Scientist: The starting design is an antibody Fv against a VOC domain-containing protein from Actinomycetota, with each chain numbered sequentially.

Target: MRLRQIVIDSNDPGRLVRFWAELLGAEPVHRELGWAHVDTPGGVRMSFQPVPERKDVKNRLHLDFEADDIEAAVVRAVSLGASREGVVVTDGQGSFQVMRDPEGNEFCFVH

Starting design: VH: EVQLVQSGAEVKKPGASVKVSCKASGYTFTRYYMYWVRQAPGQGLEWIGEIEPSNGETNFNEKFKSRATLTVDTSTSTAYLELSSLRSEDTAVYYCARLSSASYWGQGTLVTVSS VL: DIQMTQSPSSLSASVGDRVTITCKASQNIRNNVAWFQQKPGKAPKGLIRSTNKLESGVPSRFSGSGSGTDFTLTISSLQPEDFATYYCQQYNGYGSTFGQGTKVEIK

Predicted structure:
Amino acid sequence: MRLRQIVIDSNDPGRLVRFWAELLGAEPVHRELGWAHVDTPGGVRMSFQPVPERKDVKNRLHLDFEADDIEAAVVRAVSLGASREGVVVTDGQGSFQVMRDPEGNEFCFVH
Amino acid sequence: EVQLVQSGAEVKKPGASVKVSCKASGYTFTRYYMYWVRQAPGQGLEWIGEIEPSNGETNFNEKFKSRATLTVDTSTSTAYLELSSLRSEDTAVYYCARLSSASYWGQGTLVTVSS
Amino acid sequence: DIQMTQSPSSLSASVGDRVTITCKASQNIRNNVAWFQQKPGKAPKGLIRSTNKLESGVPSRFSGSGSGTDFTLTISSLQPEDFATYYCQQYNGYGSTFGQGTKVEIK
Repeated sequence: MRLRQIVIDSNDPGRLVRFWAELLGAEPVHRELGWAHVDTPGGVRMSFQPVPERKDVKNRLHLDFEADDIEAAVVRAVSLGASREGVVVTDGQGSFQVMRDPEGNEFCFVH
Repeated sequence: EVQLVQSGAEVKKPGASVKVSCKASGYTFTRYYMYWVRQAPGQGLEWIGEIEPSNGETNFNEKFKSRATLTVDTSTSTAYLELSSLRSEDTAVYYCARLSSASYWGQGTLVTVSS
Repeated sequence: DIQMTQSPSSLSASVGDRVTITCKASQNIRNNVAWFQQKPGKAPKGLIRSTNKLESGVPSRFSGSGSGTDFTLTISSLQPEDFATYYCQQYNGYGSTFGQGTKVEIK
């Protein structure tokens, strides 16, 4: 078997797909009933499924995006509607910055 | 002003094929799936399949998968449905549609299959 | 294969009546339901998406509700222009299924 796609539940897939498409430099694709997706440069599809429930707990699956310049990535992501959580943390394995997308989903920039 | 304009009515004999076109305008064609739906006389709506115009990826109702082909020409913003091995039961109005945050339908194409 | 079962298959009602049409999915589809109106000889027209979100230009007398497997379209005060057939639809990201339709006749 192989990983076909990651499906992200969303209250507004059209808005969320535009955020991720712009952040990743990819084109948004809109589908029936508000479904949408973006094909990431790494070859993984991110799909957005409309759901009525809002996010109210921390993500149990967490996406990490490699960034050569974490602070530049943060500035760009914030300009597109994300928010940063905390500060860049650096340890023996590298650096990371926790982010939230426009619907509050946690993800990281890592280096 | 999204518009979907379909080709004209067709009359076919059993065993033939038909190709229906759907020309899209008023939006970025490659950013939206195109859907195909049919409706036999006096019957309900039946989903045929869908296509992603940017890469040609398709999904089909299993009923049609062996006989239906969906294609696009992105240079003319036109989608095509081809249905082969036609039977009298394939007599229907065939619609293209863009069904995302808002719904847009073509005017329909009547395909009549009769001996 | 997700089946959508609509009821009733037809109904008659008077102008001003509250009309309720139901749709039952064969499995949990969360809120992934749309409703369409179709008048004779015309293409379908979208009314509601995501169970309860009205499409632009749709009169507020139309509303939708439900979750999981049971969904409802309501017309709060039936108007003469609401004579039509109504369809529910689900979309699971890979395919779509329509209900069989409900014909609304105005008396």

How does it sit?

Colleague: All structures and outcomes here are computed predictions, and real binding may differ. The heavy chain lies along the target's E27 to L33 stretch and forms salt bridges at E27 and R45. The light chain meets target R31 to W35 and reaches R4, Q5, D9 and V51 to E53.

Scientist: The first design combines heavy S101D with light N31S. Heavy S101 has no steady contact, while light N31 rests on target V51 and P52. Would binding get stronger?

Colleague: Yes, it is predicted to, and this becomes the baseline. Heavy D101 makes no lasting contact, but light S31 hydrogen-bonds to the target's P50 backbone. Light N32 and S50 gain bonds to target Q49 and L33, respectively. The smaller serine may let its loop settle, though neither change is tested alone.

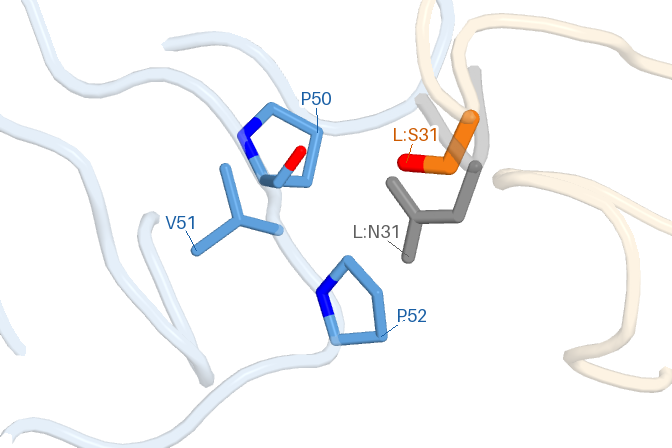
Light N31S beside target P50, V51 and P52, with the old side chain gray, the new one orange and the target blue. These views use one predicted model apiece and draw its polar contacts as dashes; only those that persist from model to model count as bonds in the text.

Scientist: Is binding worse or better with heavy Y32R/E57D/L99Q? Y32 leans on target H30, E57 pairs with target R45, and L99 packs and bonds backbone to backbone with target E32.

Colleague: Worse, the prediction says, so the baseline stays. Heavy R32 adds a bond to target H30 and heavy Q99 shifts to target L33, but heavy D57 loses the salt bridge. Aspartate may be too short, although any of these changes could contribute.

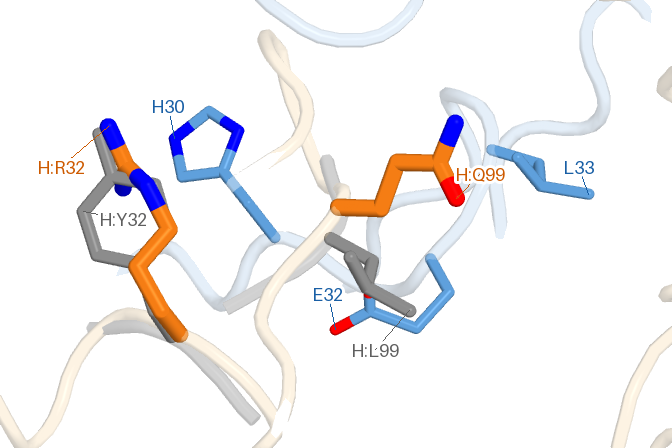
Heavy L99Q and Y32R with target H30, E32 and L33.

Scientist: Light S50 hydrogen-bonds to the target's L33 backbone. With S50F, would the complex be more or less stable?

Colleague: About equally stable in the model, so serine stays. The ring lies against target P50, V51 and P52, but the serine's bond goes, as do light N32's bonds to target W35 and Q49. The packing probably just offsets those losses.

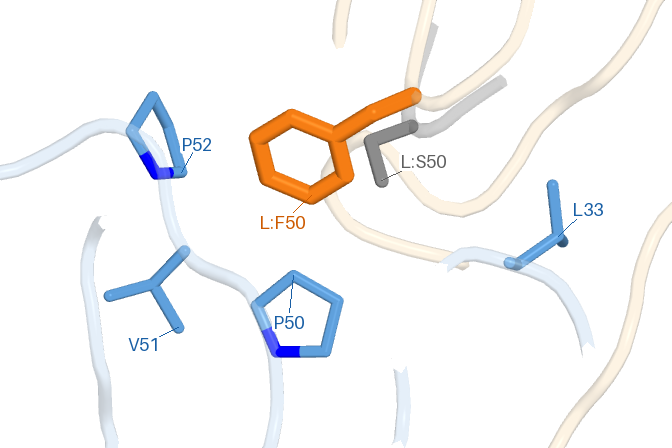
Light S50F with target L33, P50, V51 and P52.

Scientist: Light Y94 touches target R4 and hydrogen-bonds to Q5. Does Y94M make the binder less sticky?

Colleague: No, it is predicted to be about as sticky, and the baseline is unchanged. Methionine holds no steady contact, which suggests the tyrosine's contacts contribute little.

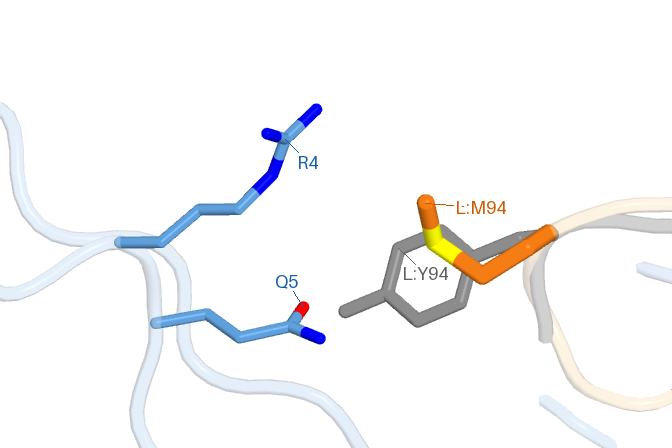
Light Y94M near target R4 and Q5.

Scientist: Give me a call on heavy S54G/L99Y/S100D: keep, cut or indifferent? S54 has no steady contact, L99 sits on target E32, and S100 only grazes target H30, R31, L33 and G34.

Colleague: Keep; predicted binding improves, making this the baseline. Heavy Y99 covers target E32 and L33, heavy W47 gains a bond to that glutamate, and light F36 meets the leucine, though some hydrogen bonds elsewhere go. Heavy G54 and D100 make no firm contact. The tyrosine may enclose the target loop better, but its share isn't isolated.

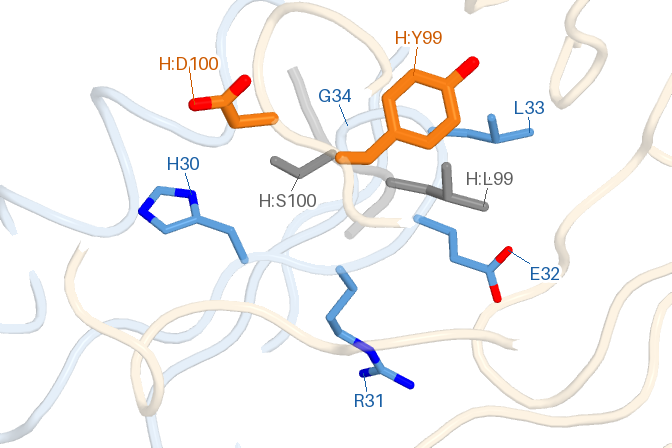
Heavy L99Y and S100D with target H30 through G34.

Scientist: Light A34 packs against target L33. Label A34R as gain, loss or neutral.

Colleague: A large predicted loss, so alanine stays. The arginine merely brushes target E32 and L33, and heavy W47 loses its hold on that glutamate. A long, charged side chain probably crowds the space the leucine occupies.

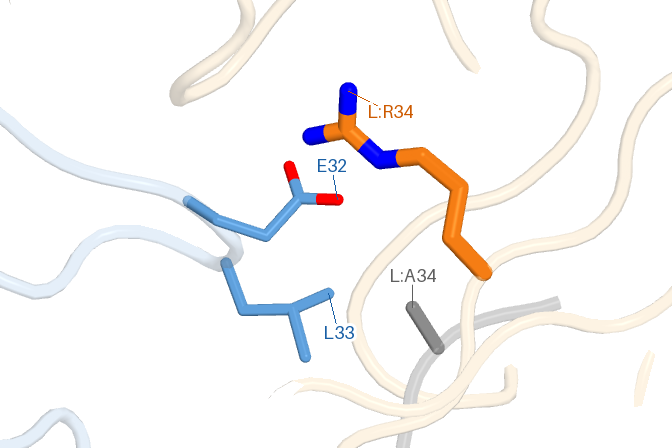
Light A34R beside target E32 and L33.

Scientist: Heavy D100 has no steady partner. If the binder carried D100F, would binding get stronger?

Colleague: Yes, by prediction, and F100 joins the baseline. It packs against target G14, H30, G34 and W35 and bonds backbone to backbone with G34. Heavy Y99 also gains a backbone bond to target L33. Glycines leave room for a flat ring, which likely anchors the loop.

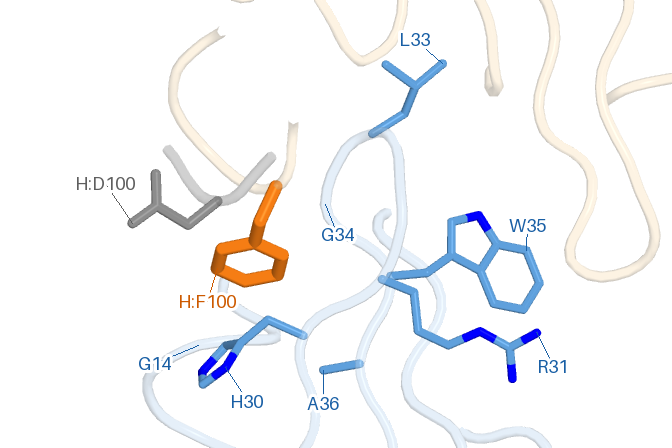
Heavy D100F among target G14, H30, G34 and W35.

Scientist: Heavy Y33 lies across target V29, R31 and H37, with a backbone bond to H30. Is Y33P worse or better?

Colleague: Predicted to be far worse, so tyrosine stays. The model finds no reliable arrangement for the complex, leaving no new contacts to describe. Proline lacks both the aromatic ring and a backbone NH, so it plausibly disrupts packing and strand pairing together.

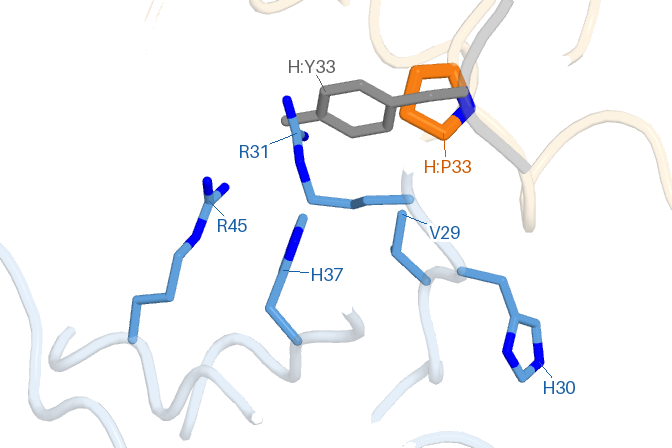
Heavy Y33P with target V29, H30, R31, H37 and R45.

Scientist: Heavy F100 nestles among target G14, H30, G34 and W35. Would F100V leave the complex more or less stable?

Colleague: Less stable, as modelled, so we keep phenylalanine. Valine makes no steady contact, and heavy Y99's backbone bond to target L33 disappears. Being hydrophobic seems insufficient without the ring's reach.

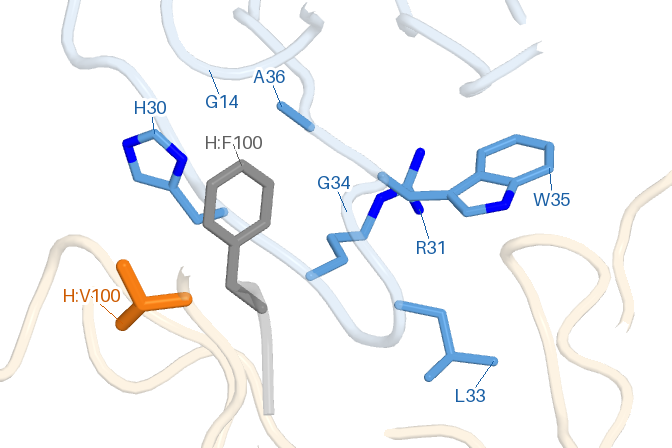
Heavy F100V near target G14, H30, G34 and W35.

Scientist: Heavy Y32 rests on target H30. Does Y32T make the binder less sticky?

Colleague: Yes, much less sticky in the prediction, and tyrosine stays. Threonine still touches target H30, though heavy R31 loses a backbone bond to it. That hardly explains so large a drop; the ring may also support the binder's loop shape.

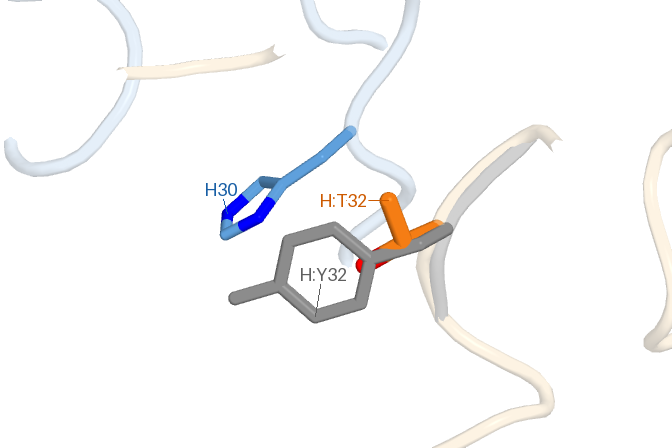
Heavy Y32T beside target H30.

Scientist: Light G93 bonds through its backbone to target R31. What's your call on G93P?

Colleague: Keep; binding is expected to improve, and this is now the baseline. Proline preserves that bond and adds packing on target W35. It may also stiffen the loop in a shape that fits.

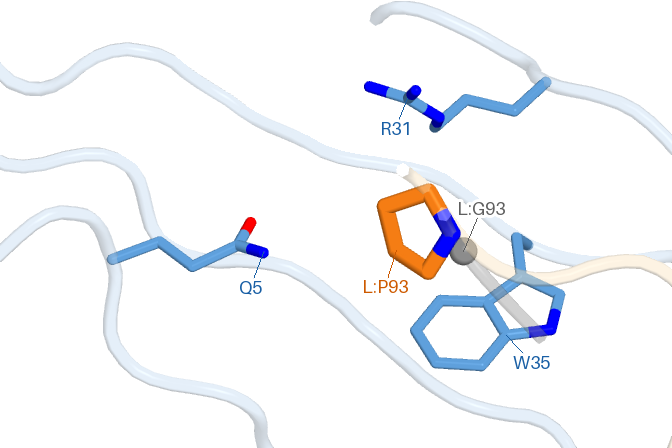
Light G93P with target Q5, R31 and W35.

Scientist: Take heavy R31S/F100G with light P93G. Heavy R31 pairs with target E27 and touches P28 and H30, heavy F100 spans target G14, H30, G34 and W35, and light P93 meets target R31 and W35. Gain, loss or neutral?

Colleague: A large computed loss, so none is kept. Heavy S31 and light G93 retain only backbone bonds, and heavy G100 has no stable contact. Heavy Y33 and E50 also let go of target R31. Earlier designs suggest both glycines cost something; the serine's share is unknown.

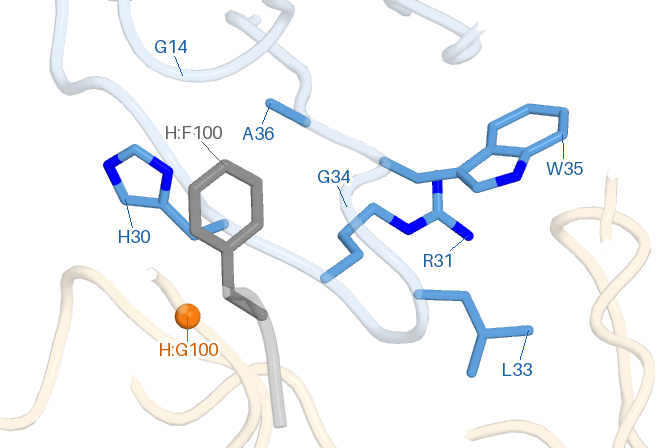
Heavy F100G near target G14, H30, G34 and W35.

Scientist: Would heavy Y99L with light P93D/Y94F strengthen binding? Heavy Y99 holds target L33, light P93 contacts target R31 and W35, and light Y94 reaches target R4 and Q5.

Colleague: No, it is predicted to weaken greatly, and the baseline stands. Heavy L99 shifts to target E32, and light F94 only skims target R4. Light D93 bonds to target Q5 and forms a salt bridge with target R31, but heavy Y33 and E50 lose that arginine. The aspartate may simply compete for it, though the changes can't be separated.

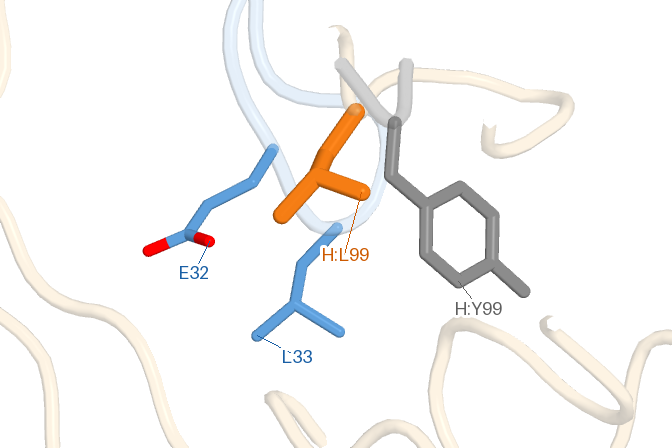
Heavy Y99L beside target E32 and L33.

Scientist: Light Y91 hydrogen-bonds to target R31 and packs against it, E32, L33 and W35. Is Y91D worse or better?

Colleague: Far worse, according to the model, so tyrosine stays. Aspartate still touches target E32 and L33 but loses R31 and W35, and heavy W47's bond to the glutamate goes. Removing the ring while placing a negative charge beside target E32 probably hurts on both fronts.

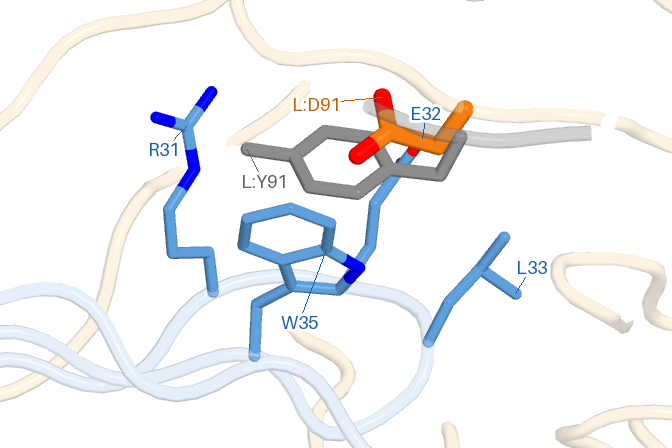
Light Y91D with target R31, E32, L33 and W35.

Scientist: Light R30 forms salt bridges with target D9 and E53. With R30F, is the complex more or less stable?

Colleague: Predicted stability is about the same, so arginine stays. Phenylalanine gives up the bridges and just grazes target Q49. Those charge pairs may be exposed to water, where they would add little.

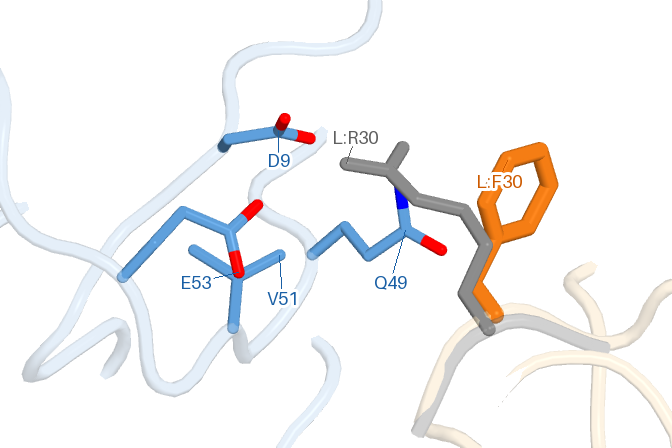
Light R30F near target D9, Q49, V51 and E53.

Scientist: Which design is best overall?

Colleague: The one carrying heavy S54G/L99Y/S100F/S101D and light N31S/G93P. It is predicted to bind far better than the start, with a confidently modelled interface.

Final design: VH: EVQLVQSGAEVKKPGASVKVSCKASGYTFTRYYMYWVRQAPGQGLEWIGEIEPGNGETNFNEKFKSRATLTVDTSTSTAYLELSSLRSEDTAVYYCARYFDASYWGQGTLVTVSS VL: DIQMTQSPSSLSASVGDRVTITCKASQNIRSNVAWFQQKPGKAPKGLIRSTNKLESGVPSRFSGSGSGTDFTLTISSLQPEDFATYYCQQYNPYGSTFGQGTKVEIK

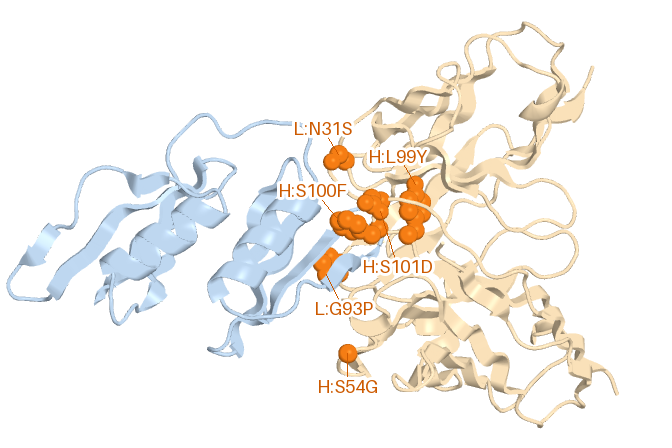
The whole final complex, with the target pale blue, the binder pale orange and side chains that differ from the start as orange spheres.

Scientist: What does this target want from a binder?

Colleague: The predictions favor a close grip on target H30 through W35, built from aromatic rings and backbone bonds. That means tyrosines at heavy 32, heavy 33 and light 91, phenylalanine at heavy 100, proline at light 93 and a small residue such as alanine at light 34. Heavy Y99, E57 and R31 and light S31 belong to the best design, but their support comes only from combined changes. Light 30, 50 and 94 each tolerate the hydrophobic replacement tried, without gain.

The predictions argue against shrinking the central rings, putting proline at heavy 33, crowding target L33 or adding an acid beside target E32.